Shaping a minibinder against a halobacterial universal stress protein

The binder covers a stretch of helical surface and neighboring loops on its target, a UspA-like universal stress protein from Halobacteria. Small and hydrophobic residues lie there among histidines and charged side chains. All structures here are computed, and every effect on binding is a prediction drawn from a modelled interface, with nothing measured.

Target sequence: MYQRILLPTDGSESAHAALDHALDIARQYDAELHVLHVVSAAYAEGGPGHATAVEALEEHGEETFERIRERTEALDVETACEQRHGEPHAVIVEYADDADCDLTVMGTHGRTGLQRYLLGSVTEKVVRTSDVPVLTVRHGGSGE

Starting binder, 84 residues: DDVVDVDLDGRSYRLDLSRFQDVRSSKAPIKLYPLTDDDGDDGTVLVQYPPDDPGRPREALLQKGDGPFEPVSPDAVDDALRRR

The predicted pose of the binder on its target:
């Protein structure tokens, strides 16, 4: 029984499969969906190039939220979108605790979603440290 | 096919040119490429372009594992991107 589902996203096309599963579960349990975009702290220090990259990633995250809200509104799924800065796996685990999320849904394929044999490093760390169930979703190339 | 070797900061990495995240922005178009080193450890190179000239990188940043992004030569990355 799930009431608050966390969906971390990197804004990539590979995140679609994880979103599909999170929405299906949220509809089934009448749960709230929390969409989290983390701008990595790895960009935080440096010259003007780092600052400009942070702004681009923030803009991309806002566009991602708009696309997700279109789907969640169409499916009548209550949704909260939030952008945070920090170490991705730590922010994800912290957010789940802060918002009382009881399930985290993530992709397995890292930033591009195309490596079928290994978890992405963020996903691996979340699986290792999460206090709540983590559903890992493969990006399907053959269309299920 | 689209995998090339690139030397960054004296280390060799494998870069798959077909696998990237395209971060579109009016201010700083960015591509994020996953890469692996010779030991099989993951990393990411961020390539930042001028908003009006997406053909030549302005800056490149390398992340090893989950570490900080550190500047690397955009020319070295550009050379790798052009080898195909």

Every swap is in the binder. Each mutant is built on, and compared with, the best design so far, called the incumbent.

Q: Binder I30 rests against target A53, while binder Q48 hydrogen-bonds to the backbone of target G49 and touches T52. What follows from I to L at position 30 with Q to I at position 48?

A: The calculation favors this mutant, and both swaps are kept. L30 reaches target A56 as well as A53, and I48 lies against G49 without the hydrogen bond. Hydrophobic side chains probably suit these small helix residues, though neither swap can be credited alone.

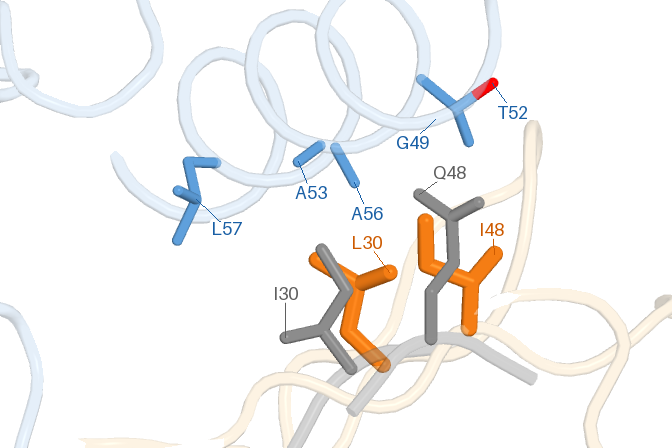
The swaps at binder positions 30 and 48 near target G49, T52, A53, A56 and L57, with old side chains gray, new ones orange and target residues blue. Throughout, dashed lines are the polar contacts of just the one model drawn; the text counts only contacts that most of the models share.

Q: Binder Q21 hydrogen-bonds to target H60 and the D10 backbone, P34 touches target T112, and P71 touches target H50. What about Q to F at position 21, P to A at position 34 and P to D at position 71?

A: The trio is favored and joins the incumbent. F21 nestles among target G11, S12, H60 and R111, A34 adds target L114, and D71 only grazes H50. The ring's broad contact may outweigh the lost hydrogen bonds, but the gain belongs to the set.

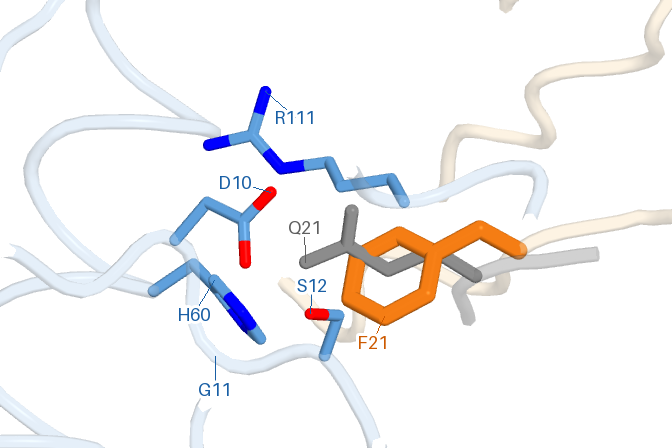
Q to F at position 21, with target D10, G11, S12, H60 and R111.

Q: Binder P68 skims target A42. Binder F69 lies against target A42 and Y43, and its backbone hydrogen-bonds to A42 and H50. How do P to E at position 68 and F to N at position 69 fare?

A: They are strongly disfavored. The model cannot place the binder with confidence, so new contacts cannot be read. Losing the ring, the proline's stiffness or both may unsettle this loop.

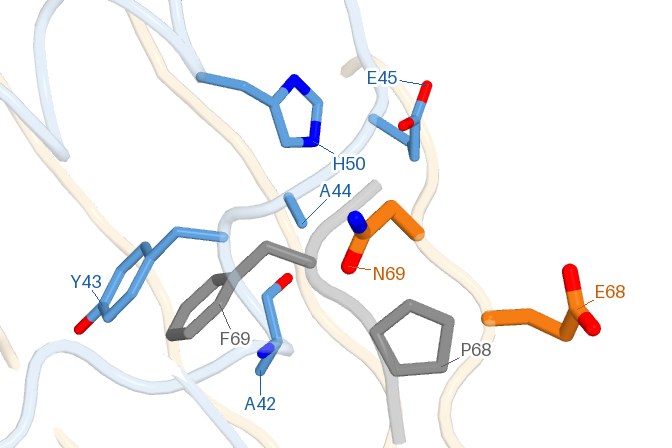
The swaps at positions 68 and 69, overlaid on the incumbent's pose, near target A42, Y43, A44, E45 and H50.

Q: Binder R24 brushes target H60 and E63, and A34 sits against target T112 and L114. What comes of R to Q at position 24 with A to V at position 34?

A: The calculation disfavors the pair. Q24 stays peripheral, V34 loses target T112, and binder F21 shifts from target R111 to L114. A branched side chain may fit this loop less well, although removing a positive charge near target E63 could also matter.

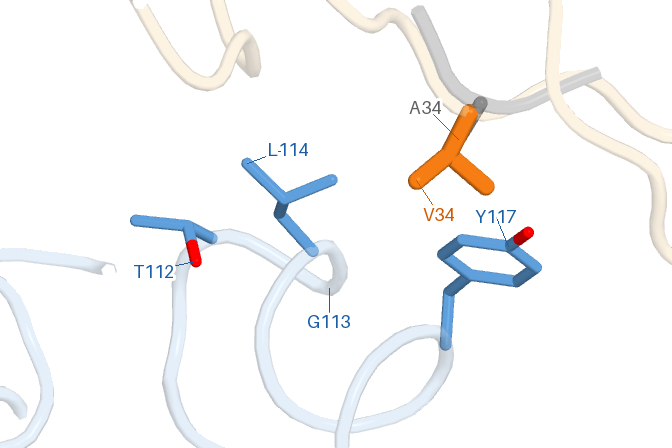
A to V at position 34, with target T112, G113, L114 and Y117.

Q: Binder S25 touches target A56 and hydrogen-bonds to target E59. What does S to D at position 25 do?

A: This swap is disfavored. D25 ends up beside target E63, and binder S26 loses its hydrogen bonding to target E59. Repulsion from the acidic helix face is the likely cause.

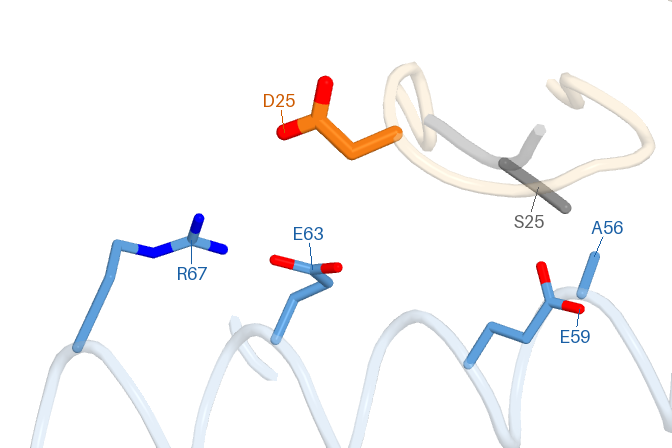
S to D at position 25, with target A56, E59, E63 and R67.

Q: The binder's own E59 hydrogen-bonds to the backbone of target G49. How is E to W at position 59 judged?

A: It is favored, giving a new incumbent. W59 spreads over target P48, G49 and T52, and binder L30 gains target L57, though a little packing is lost elsewhere. Glycine has no side chain, so it probably leaves a surface that a flat ring can cover.

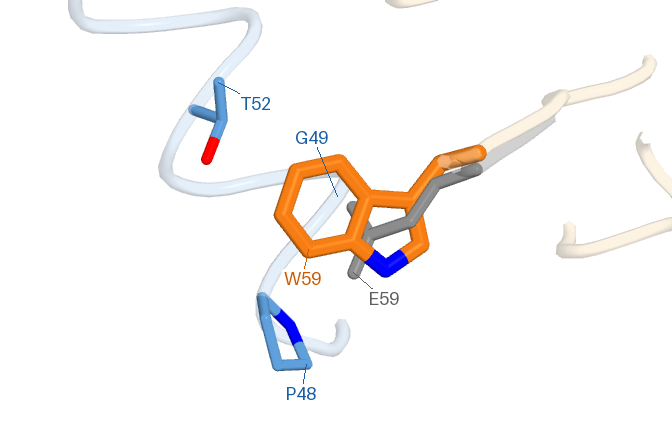
E to W at position 59, with target P48, G49 and T52.

Q: Binder T36, on a strand, has no lasting contact with the target. What happens with T to F at position 36?

A: The calculation strongly disfavors it and finds no reliable placement for the binder. The contacts do not explain why. Threonine suits strands, so its loss may disturb the binder's own structure.

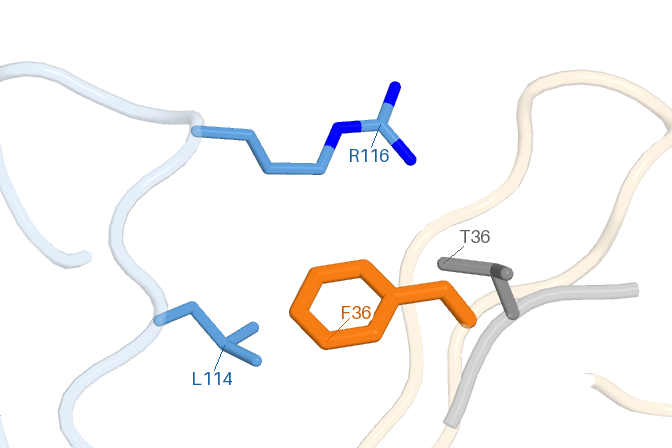
T to F at position 36, overlaid on the incumbent's pose, with target L114 and R116.

Q: Binder S25 and S26 hydrogen-bond to target E59, and binder E70 grazes target H50. What of S to A at position 25, S to R at position 26 and E to Q at position 70?

A: Together they are disfavored. A25 touches target A56 and E59 but has no hydroxyl to offer, R26 forms a salt bridge with E59, and Q70 makes no steady contact. Binder L30, L46 and I48 each lose some packing. The salt bridge apparently fails to offset the other changes.

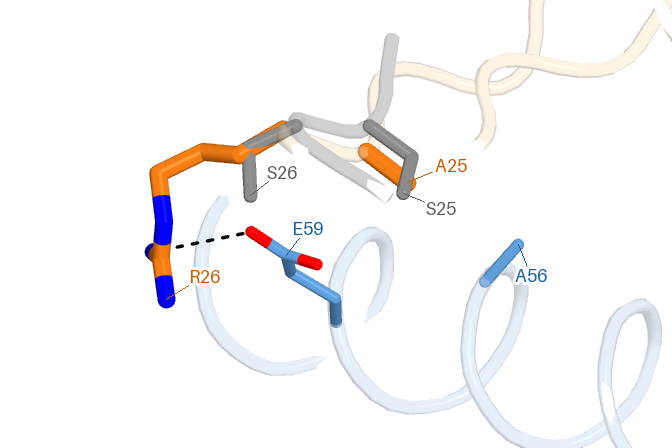
S to A at position 25 and S to R at position 26, with target A56 and E59.

Q: Binder F69 holds target A42, Y43 and H50 through its ring and backbone. Where does F to V at position 69 lead?

A: To a mutant the calculation disfavors. V69 still touches those residues, but the backbone hydrogen bonds disappear. Phenylalanine may seat the loop so that they can form, which hydrophobicity alone does not seem to achieve.

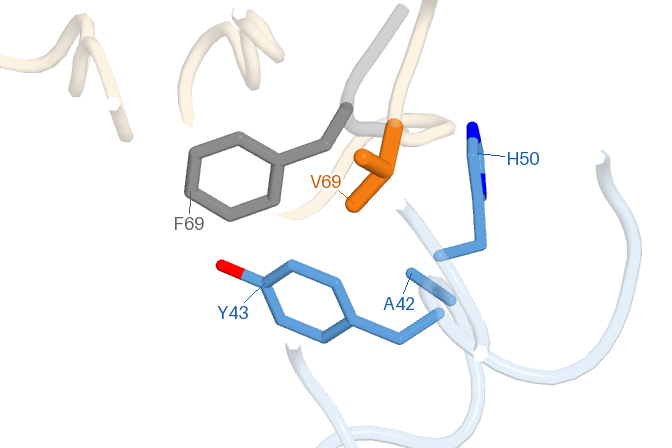
F to V at position 69, with target A42, Y43 and H50.

Q: Binder K27 leans on target E55, and D66 forms a salt bridge with target K125. How about K to Q at position 27 with D to P at position 66?

A: This pair is heavily disfavored, and the binder's position becomes uncertain. Each swap removes a charge that complements its target partner, and proline also constrains the loop. Either could contribute.

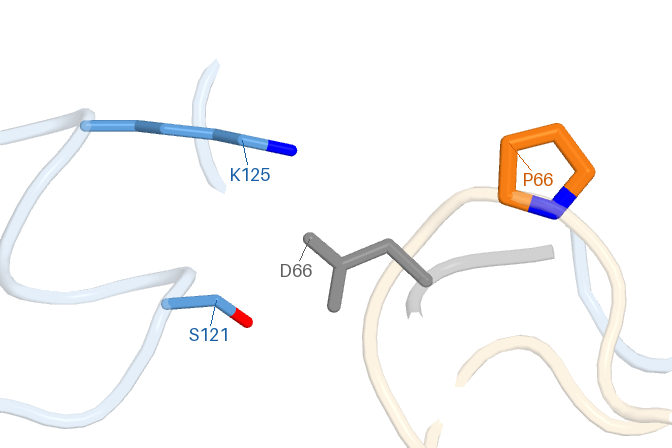
D to P at position 66, overlaid on the incumbent's pose, with target S121 and K125.

Q: Binder R24 brushes target H60 and E63, S26 hydrogen-bonds to target E59, and P68 skims target A42. What results from R to H at position 24, S to R at position 26 and P to E at position 68?

A: The calculation disfavors the combination. The new side chains make only glancing contact, S26's hydrogen bonding is gone, and binder F69 loses its backbone bond to target A42. These losses plausibly explain the result. The binder still docks, so E68 need not abolish the pose.

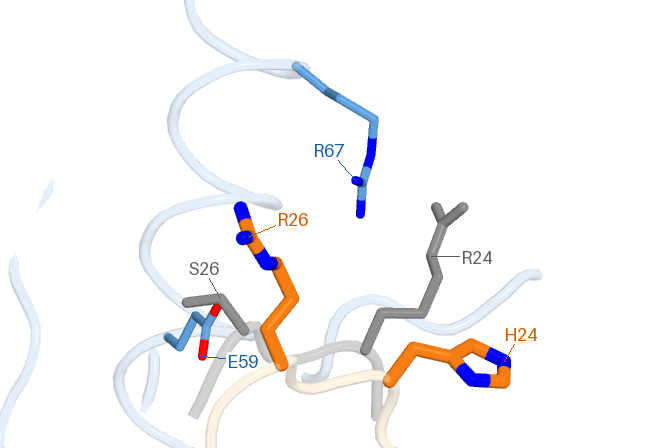
R to H at position 24 and S to R at position 26, with target E59 and R67.

Q: Binder T36 has no regular partner on the target. What is the effect of T to D at position 36?

A: It is disfavored, even though D36 gains a salt bridge with target R116. The contacts leave this unexplained. As with phenylalanine, the cost may lie in replacing a residue well suited to the strand.

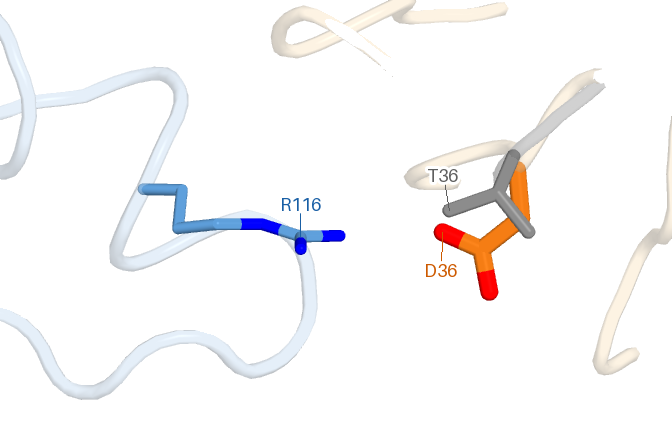
T to D at position 36, with target R116.

Q: Binder G40 grazes target R116, while F69 engages target A42, Y43 and H50. How do G to L at position 40 and F to Y at position 69 turn out?

A: They are sharply disfavored, with no dependable docking. Leucine may not fit where glycine does, or the tyrosine hydroxyl may disturb the loop's seating. This mutant cannot separate the two.

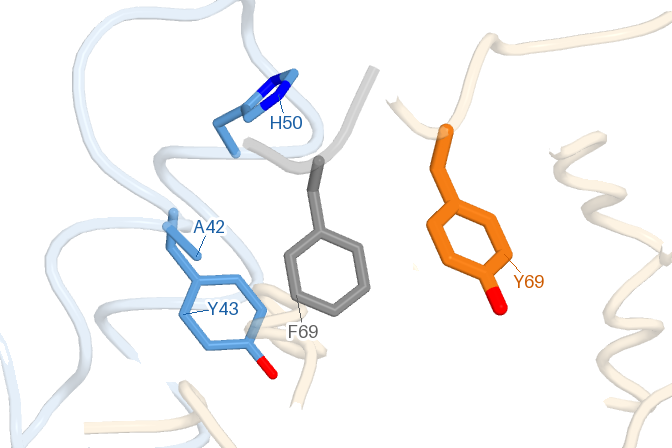
F to Y at position 69, overlaid on the incumbent's pose, with target A42, Y43 and H50.

Q: Binder P68 makes only passing contact with target A42. What does P to A at position 68 bring?

A: The calculation strongly disfavors it, and the predicted pose is unreliable. So light a contact cannot account for that. Proline may help shape the loop carrying binder F69, although one mutant with E68 does stay docked.

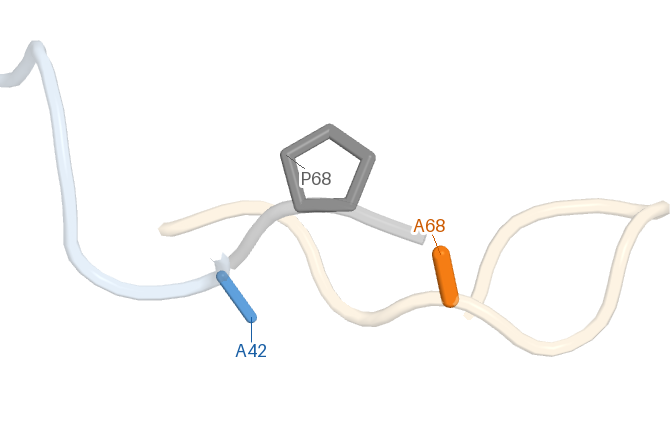
P to A at position 68, overlaid on the incumbent's pose, with target A42.

Q: Binder L46 sits against target Y43. How does L to V at position 46 compare?

A: It is favored and is carried forward. V46 keeps target Y43, binder L61 now reaches Y43 too, and binder V23 regains target A56. Valine is smaller and suits strands, which may let its neighbors settle closer.

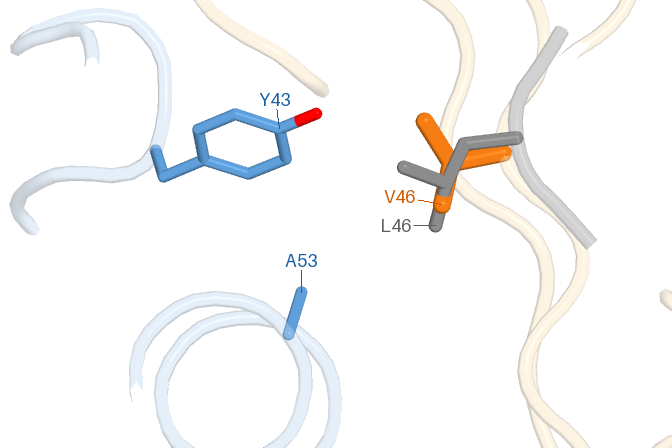
L to V at position 46, with target Y43 and A53.

Q: Binder I48 covers target G49 and T52, and D66 pairs with target K125. What about I to M at position 48 with D to A at position 66?

A: This mutant is strongly disfavored. Neither new residue keeps a steady contact, binder W59 loses target P48, and binder L61 loses target Y43. Looser packing and the missing salt bridge may both contribute.

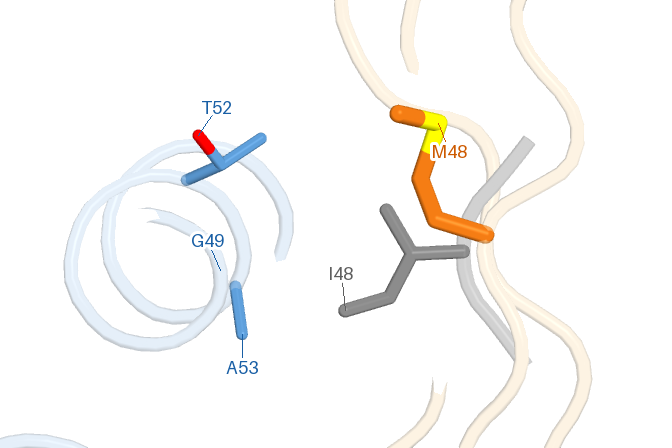
I to M at position 48, with target G49, T52 and A53.

Q: Binder D66 makes its salt bridge with target K125. What does D to P at position 66 do by itself?

A: The calculation disfavors it by a wide margin. P66 has no stable partner, and binder R19 loses its packing against target G113. Every mutant lacking D66 fares much worse, whether it has proline or alanine, which suggests that the salt bridge matters.

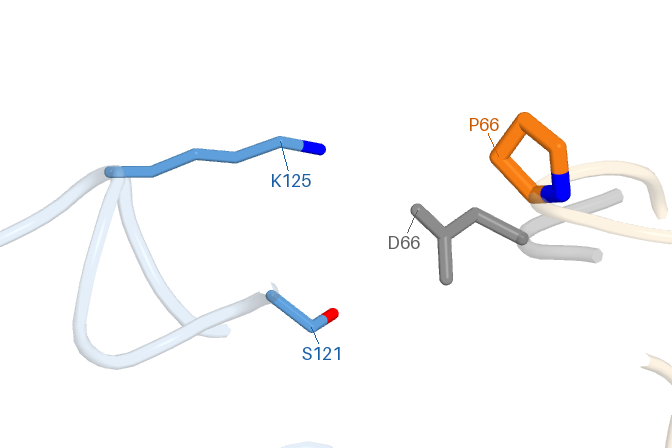
D to P at position 66, with target S121 and K125.

The best design overall is the incumbent that gains V46. It also carries F21, L30, A34, I48, W59 and D71. The calculation greatly favors it over the start, and its predicted interface is confident.

Its sequence: DDVVDVDLDGRSYRLDLSRFFDVRSSKAPLKLYALTDDDGDDGTVVVIYPPDDPGRPRWALLQKGDGPFEDVSPDAVDDALRRR

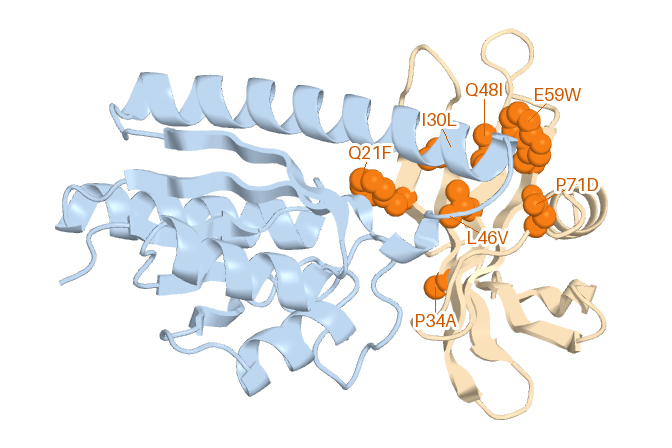
The whole final complex, with the target pale blue, the binder pale orange and side chains that differ from the start as orange spheres.

What the predictions favor against this target is hydrophobic cover for its helical surface. Binder W59 lies over target P48, G49 and T52, supported by I48. Binder V23 and L30 cover target A56 and L57, and compact V46 shares target Y43 with binder L61. Toward the target's loops, the favored design has aromatic F21 and small A34, though both arrive in a group of swaps.

The predictions also favor keeping the polar anchors: serines at binder positions 25 and 26 for target E59, and aspartate at position 66 for target K125. Binder F69 is best kept for target A42, Y43 and H50, as are P68 and T36 despite their scant contact. They argue against an acid facing target E63, and against assuming that a new salt bridge repays the loss of the residue it replaces.